Target, an SRPBCC domain-containing protein from Solimonas: MAGVLACSAAQAEVVSQTAAGFDIEQRLSLKAEPAKVYDALTDIGRWWNPQHSYSGEAARLHLDARAGGCFCETLADGGSVQHATVIFADRPKLLRLAGALGPLQTMGVSAVLDWALQPTADGTALLMHYRVGGYASTPFEVLAPAVDAVLDEQMQRLKSYVETGKP

Starting nanobody (both chains are numbered sequentially): QVQLQESGGGLVEAGGSLRLSCLGSGLISRILAVGWFRQAPGKEREFVASITSIRGTTNYADSVKGRFTISRDNAKNTVYLQMSSLKPEDTAVYYCAGLLPNEDLVWGQGTQVTVSS

Folding the sequences together gives this model.
Amino acid sequence: MAGVLACSAAQAEVVSQTAAGFDIEQRLSLKAEPAKVYDALTDIGRWWNPQHSYSGEAARLHLDARAGGCFCETLADGGSVQHATVIFADRPKLLRLAGALGPLQTMGVSAVLDWALQPTADGTALLMHYRVGGYASTPFEVLAPAVDAVLDEQMQRLKSYVETGKP
Amino acid sequence: QVQLQESGGGLVEAGGSLRLSCLGSGLISRILAVGWFRQAPGKEREFVASITSIRGTTNYADSVKGRFTISRDNAKNTVYLQMSSLKPEDTAVYYCAGLLPNEDLVWGQGTQVTVSS
């Protein structure tokens, strides 16, 4: 059953979950112009928590913000990880990635991470959706709230990076 | 690595209560969520309840809502499943499982719960 959207005050929540997948929505207010927020967003190694990477090293995370570009990670042994692919980039308004993140990568899901930016009187409103569907060996009841919590942490790190220079 | 060990199973009369424990050892700081699952004879394993590590967000299967409570004691590295108003259909082997980054679930060995009518 699709949940009722009651999230005007909510910052991070699973807004829909069914047997077919889930939708996570997060809203962030940032005290910076959309272009600055967008550029920070694409500078992903500066704010993404390296504990949520394969190498554990933030400097190994890179995002090439153009259609077909990679959100990728180099490994110390010469290996590589593709976390996601950019499927839509329209600076400073929209960045959209396709990729199953973290524990989802080993599963048979498709996933889309969407960041939409709108100017506000005090800076930027950032709306994030992460929409996941397909086969998962772990039930969505376990996956969805865990993924929401991890992504919320990343969004708070982005905000801190944009506003203070430190994640 | 991460290892999980269930305890607290047993025989209980219908309407009774039981508390299951899931003790974690090893690199437990990496666990993103802990779930309880159960498997009755001849049935597939089913989700019962879960709790996330970062926020403590809980979820329950419809069949146990209002009767079961999942909770966490970080000082003891233990996740609990408090079961109340037990029914014969709750009879199953109960498993805890931990969700890890970049991996599938890590499973415990299971504990038997038998509810007599």

All structures and binding effects described here are computed, not measured.

## Mutant 1: P101F

Q: Consider P101F in the binder's CDR3. Does it raise, lower or preserve predicted binding?

A: It raises it. The proline only grazes target P103, whereas phenylalanine packs against target loop residues H52, S53, Y54 and G102. The larger aromatic ring probably covers surface that proline cannot reach. Binder R55 also gains contact with target D148. This mutant becomes the template, the design on which further substitutions are made.

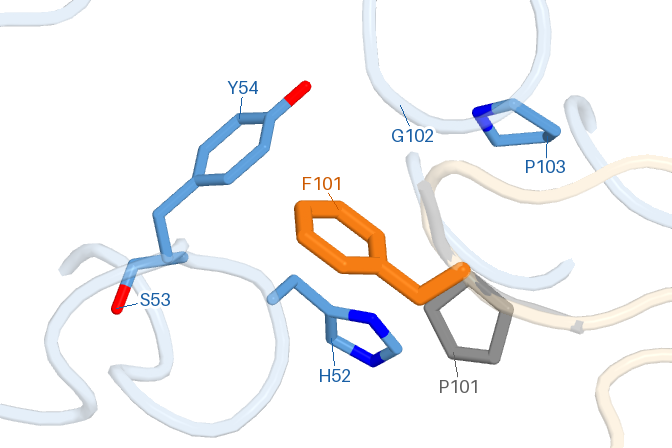
P101F beside target H52, S53, Y54 and G102, with the old side chain gray, the new one orange and target residues blue. In every panel, a dashed line is a polar contact in that particular model; the text goes by what most predictions agree on, which may be fewer bonds.

## Mutant 2: S50G+R55I+D104P

Q: I need a binder at least as good as the template. Does S50G+R55I+D104P clear that bar?

A: No, it is predicted to fall far short. In CDR2, S50G loses a hydrogen bond to the backbone of target E141, and R55I loses salt bridges to target D148 and D152. In CDR3, D104P loses a hydrogen bond to target S137. These losses come together, so none can be blamed alone.

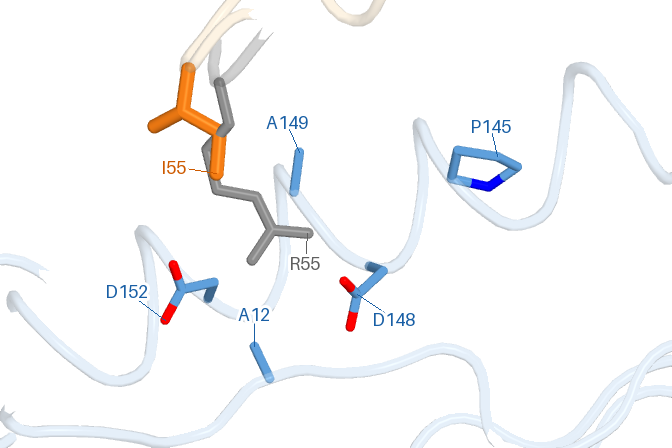
R55I near target D148, A149 and D152.

## Mutant 3: R55K

Q: Should I prioritize R55K when choosing which binders to make?

A: There is no particular reason to, as predicted binding is about unchanged. Like arginine, lysine at this CDR2 position forms salt bridges with target D148 and D152 and rests against target A149. One long, positive side chain appears to stand in for the other. The template keeps R55.

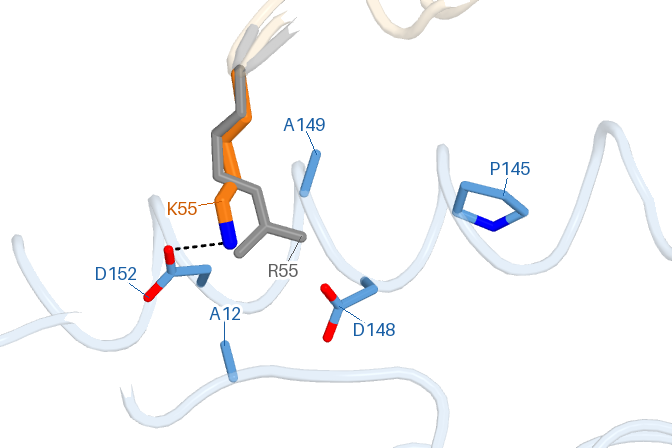
R55K near target D148, A149 and D152.

## Mutant 4: L32R+T52W

Q: How does L32R+T52W compare with the template?

A: It is expected to underperform by a wide margin. In the template, L32 in CDR1 lies against target P103, and T52 in CDR2 against target helix residues P145 and A146. The mutant cannot be placed reliably, so its contacts are unknown. A charge or a bulky ring may fit these nonpolar sites poorly.

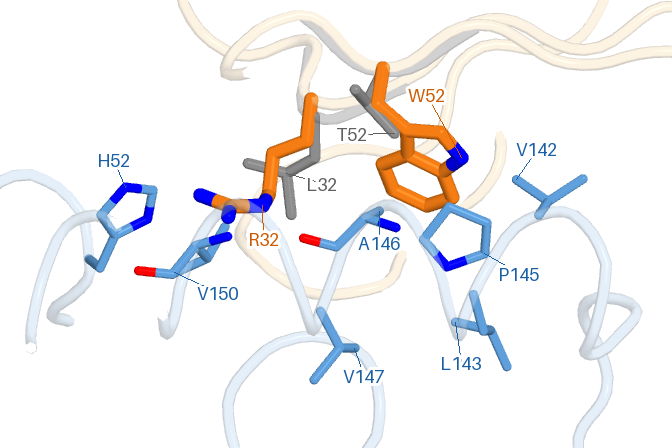
L32R+T52W laid onto the template's pose, near target H52, P145, A146 and V150.

## Mutant 5: L32Y+F101I

Q: Rate L32Y+F101I: helps, hurts or neutral?

A: It hurts predicted binding badly. Tyrosine in CDR1 keeps leucine's contact with target P103 and adds target V150 and H52, hydrogen bonding to the latter. Isoleucine in CDR3 retains target H52 but gives up S53, Y54 and G102. Losing the phenylalanine ring is a plausible cause, though the tyrosine may contribute despite its added contacts.

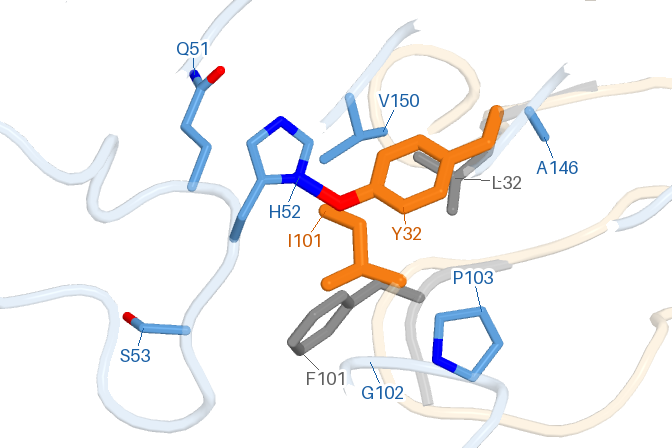
L32Y+F101I among target H52, S53, G102, P103 and V150.

## Mutant 6: A33D+S50Y+R55K

Q: Consider A33D+S50Y+R55K. Does it raise, lower or preserve predicted binding?

A: It lowers it sharply, leaving no trustworthy model of the complex. R55K is neutral alone, which points to the other substitutions. A33D puts a charge in CDR1 where alanine brushes nonpolar target V142 and A146. S50Y puts a large ring in CDR2 where serine hydrogen bonds to the backbone of target E141. Either could disrupt the fit.

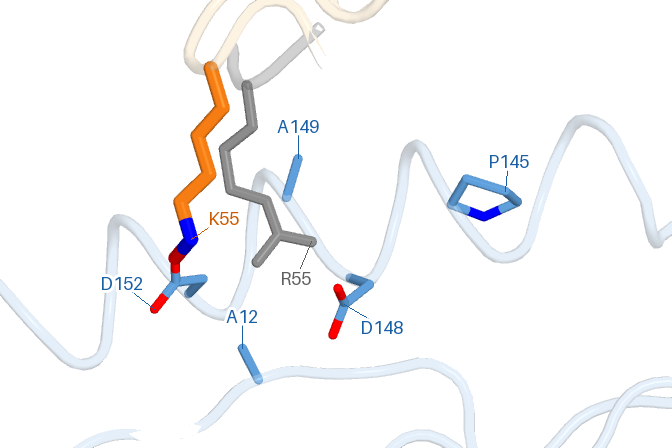
R55K with target P145, D148, A149 and D152.

## Mutant 7: A33V+L99K+N102V

Q: I need to match the template or beat it. Does A33V+L99K+N102V manage that?

A: No, predicted binding is far weaker, and the binder's placement is uncertain. In the template's CDR3, L99 sits against target P103, V142 and L143, a hydrophobic patch where burying lysine would probably be costly. A33V also adds bulk in CDR1, and N102V replaces a residue touching target Y54, so the cause is not isolated.

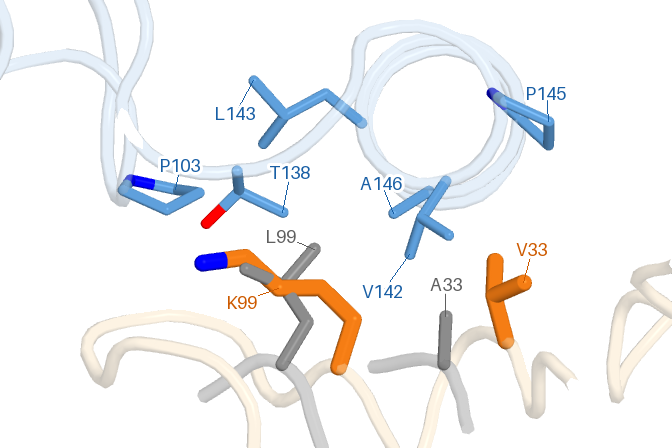
A33V+L99K near target P103, V142, L143 and A146.

## Mutant 8: R55G+T57G

Q: Does R55G+T57G deserve priority among binders to make?

A: Not especially, since computed binding stays about the same. Binder T57 has no lasting target contact, and neither do the new CDR2 glycines. The salt bridges from binder R55 to target D148 and D152 vanish, suggesting that they add little overall, perhaps because water competes for the charges. The template is unchanged.

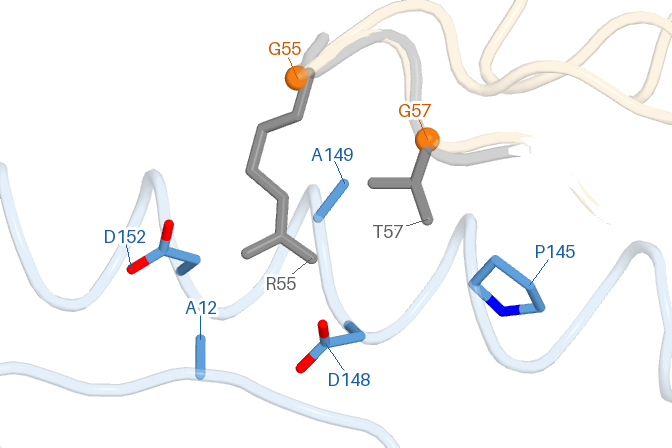
R55G+T57G near target D148, A149 and D152.

## Mutant 9: N59L

Q: How does N59L fare against the template?

A: It is predicted to underperform. Asparagine at this CDR2 position hydrogen bonds to the backbone of target E141. Leucine still touches that residue, but its side chain cannot form the bond, and in this template the packing seems a poor replacement.

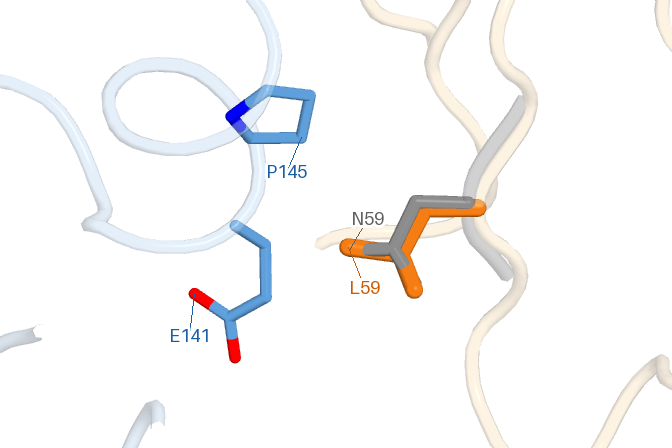
N59L beside target E141 and P145.

## Mutant 10: N102M+D104Y+L105Q

Q: Rate N102M+D104Y+L105Q: helps, hurts or neutral?

A: It greatly hurts modelled binding, and the binder docks differently. In CDR3, residue 102 moves from target Y54 to target P103 and V150. Binder residue 104 trades its hydrogen bond to target S137 for packing against target V142, and L105Q loses contact with target T138. The new nonpolar contacts apparently do not make up for the original arrangement.

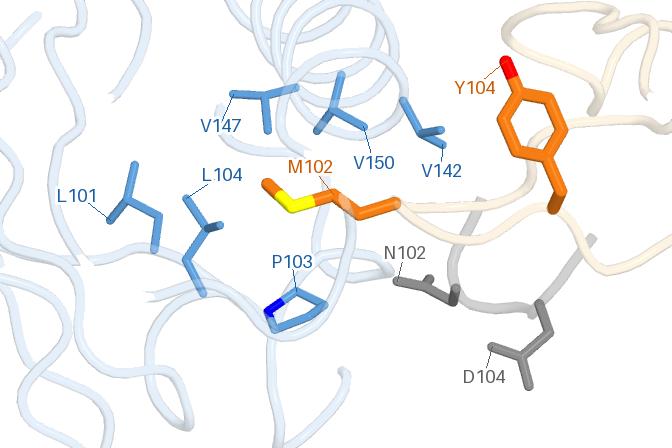
N102M+D104Y near target P103, V142 and V150, with the old binder laid onto the new pose.

## Mutant 11: I54L+R55K+N102D

Q: Consider I54L+R55K+N102D. Is predicted binding raised, lowered or preserved?

A: It is raised. In CDR2, L54 keeps isoleucine's contacts with target A149, V150 and E153, and K55 keeps the salt bridges. In CDR3, D102 meets target Y54 as asparagine does, while nearby binder D104 gains a hydrogen bond to target T138. Such similar contacts do not clearly explain the gain, and R55K alone is neutral. All three substitutions enter the template.

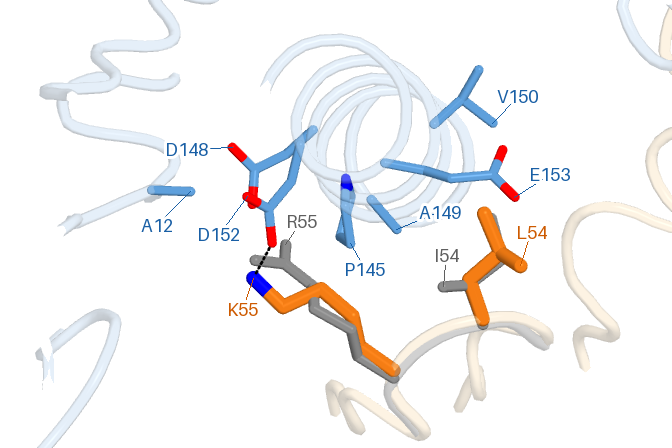
I54L+R55K along target D148, A149, V150, D152 and E153.

## Mutant 12: L32A+T52S+E103D

Q: I need something no worse than the template. Does L32A+T52S+E103D qualify?

A: No, it falls far below in predicted binding, and no dependable pose emerges. Every substitution shortens a side chain. In the template, binder L32 contacts target P103 and V150, binder T52 contacts target P145, and E103 in CDR3 only skims target P103. Lost nonpolar packing in CDR1 and CDR2 is a reasonable guess at the cause.

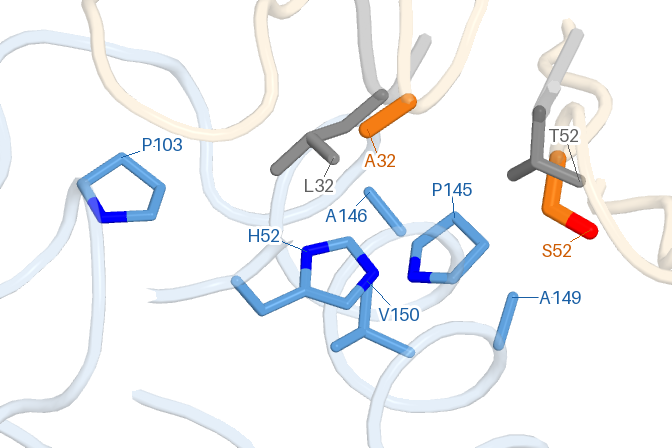
L32A+T52S near target P103, P145 and V150.

## Mutant 13: K55W

Q: Should I prioritize K55W?

A: No, deprioritize it, because predicted binding falls steeply. The CDR2 lysine pairs with target D148 and D152, while the tryptophan mutant has no reliable placement. Lost charge is an unlikely explanation by itself, since glycine is tolerated here in R55G+T57G. The bulky ring is more probably the problem.

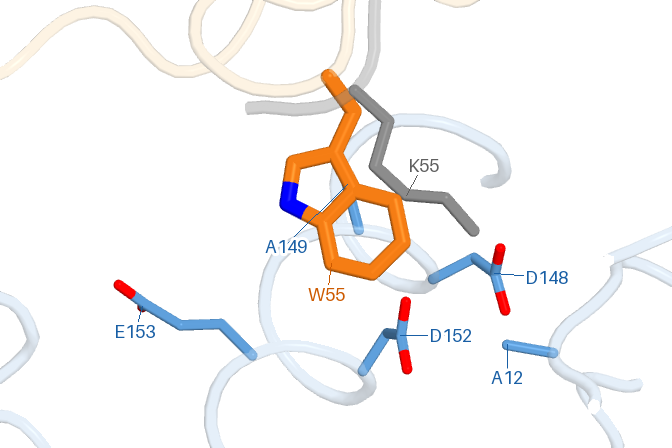
K55W laid onto the template's pose, near target D148, A149, D152 and E153.

## Mutant 14: L99V+D104G

Q: How does L99V+D104G compare with the template?

A: It is expected to outperform it. In CDR3, valine keeps leucine's contacts with target P103, V142 and L143 and adds A146. Glycine gives up hydrogen bonds to target S137 and T138 and lightly brushes target P103, T106 and M107.

Binder A33, S50 and L105 gain packing against target A146, V142 and M107, respectively. Binder F47 leaves target V142, binder L105 leaves target T138, and binder N59 loses its bond to target E141. Smaller side chains may let the surfaces settle together differently, though neither substitution can be credited alone. Both join the template.

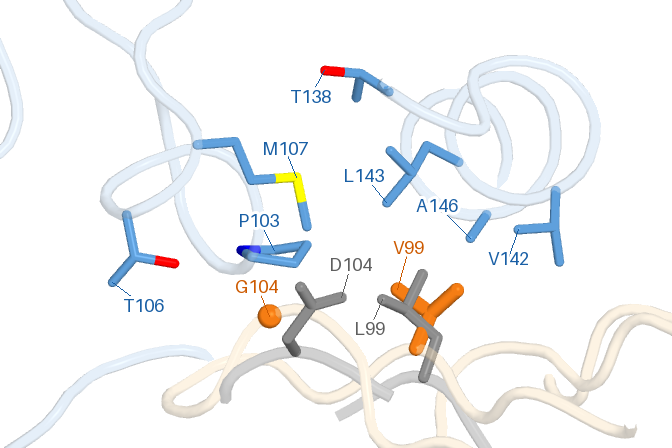
L99V+D104G among target P103, M107, V142, L143 and A146.

## Mutant 15: L105F

Q: Rate L105F: helps, hurts or neutral?

A: It hurts predicted binding. The CDR3 leucine lies against target M107 and P139. Phenylalanine keeps target P139 and reaches T138 and V142 but loses M107, while binder F47 regains target V142. Leucine's shape, or its contact with the methionine, seems to matter more than added bulk.

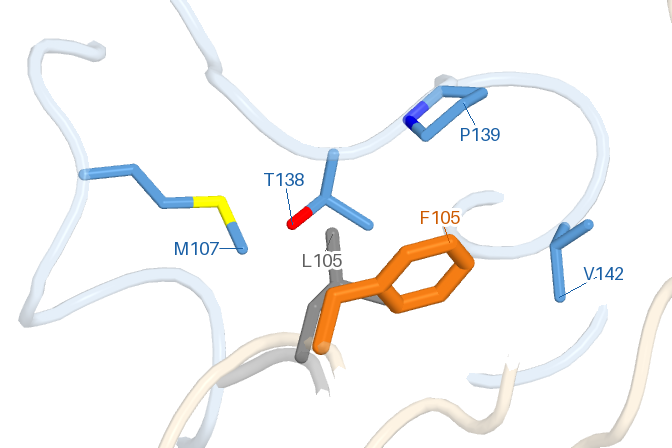
L105F beside target M107, T138, P139 and V142.

## Mutant 16: L32F+D102H+G104M

Q: Consider L32F+D102H+G104M. Does it raise, lower or preserve predicted binding?

A: It lowers it greatly. In CDR1, F32 keeps target V150 but trades target P103 for H52. In CDR3, H102 still meets target Y54, and M104 finds no stable partner. Binder A33, L54 and V99 lose target A146, V150 and V142, respectively, suggesting that the larger side chains hold the binder off the target's helical surface.

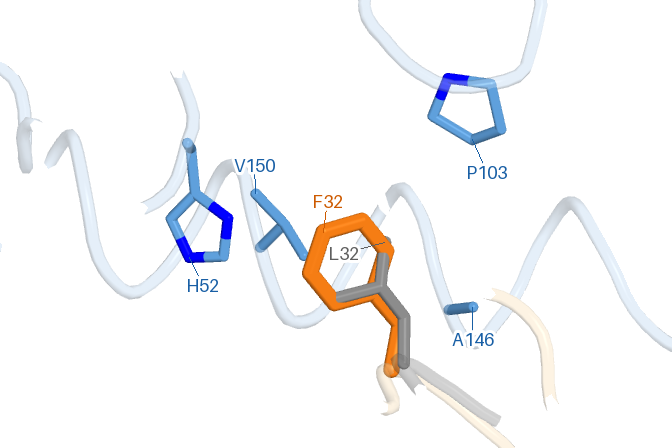
L32F near target H52, P103, A146 and V150.

## Mutant 17: A33M+F101H+E103L

Q: I need a binder at least as good as the template. Does A33M+F101H+E103L clear that bar?

A: No, it is predicted to miss by a long way, and the pose shifts. In CDR1, M33 extends beyond target A146 to V142 and P145. In CDR3, where E103 only grazes target T106, L103 contacts target P103, L104, L143 and V147 and makes a backbone hydrogen bond to target T138.

However, binder H101 barely reaches target H52 and P103, forfeiting phenylalanine's packing. Binder L32, S50 and T52 also lose target P103, V142 and P145, respectively. These losses probably outweigh the gains.

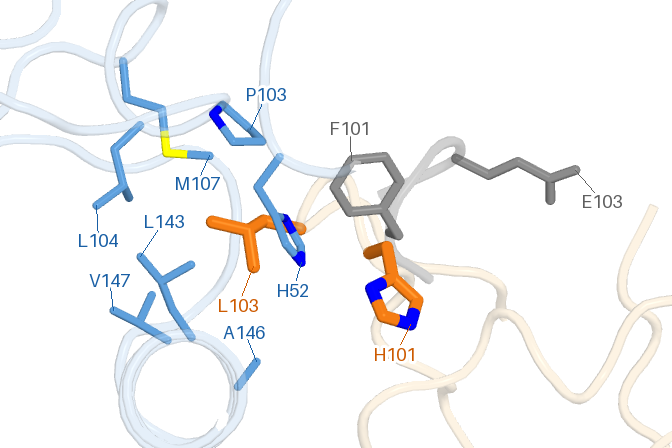
F101H+E103L near target H52, P103, L104 and L143, with the old binder laid onto the new pose.

## The resulting design

The best design is mutant 14, which carries I54L+R55K+L99V+F101 from P101F, together with N102D+D104G. It is predicted to bind far better than the starting nanobody, and its interface is modelled with confidence.

Its sequence: QVQLQESGGGLVEAGGSLRLSCLGSGLISRILAVGWFRQAPGKEREFVASITSLKGTTNYADSVKGRFTISRDNAKNTVYLQMSSLKPEDTAVYYCAGVLFDEGLVWGQGTQVTVSS

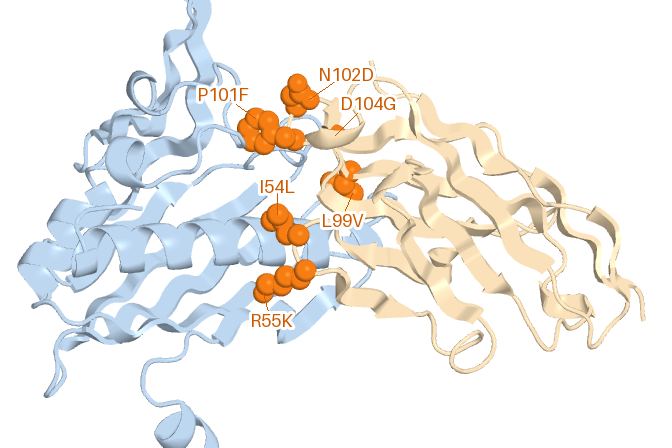
The whole final complex, with the target pale blue, the binder pale orange and side chains that differ from the start as orange spheres.

## What this target wants

The predictions favor compact, mostly nonpolar packing against target P103 and the helical surface from V142 to V150, supplied by binder L32, A33, S50, T52, L54 and V99. Framework F37 and F47 cover target P139, E141 and V142. The clearest single gain is phenylalanine at binder position 101, against target H52, S53, Y54 and G102. Leucine is preferred to phenylalanine at binder position 105, while L54, V99, D102 and G104 in the binder are supported only in combinations.

Polar contacts appear more dependent on context. Binder position 55 accepts arginine, lysine or, alongside T57G, glycine, but tryptophan is disfavored. Asparagine is preferred to leucine at binder position 59, although the final design lacks its hydrogen bond.

With the caution that combined substitutions hide individual effects, the predictions argue against charges at binder positions 32, 33 and 99, large side chains at 33, 50, 52 and 104, and replacing binder L32 or F101.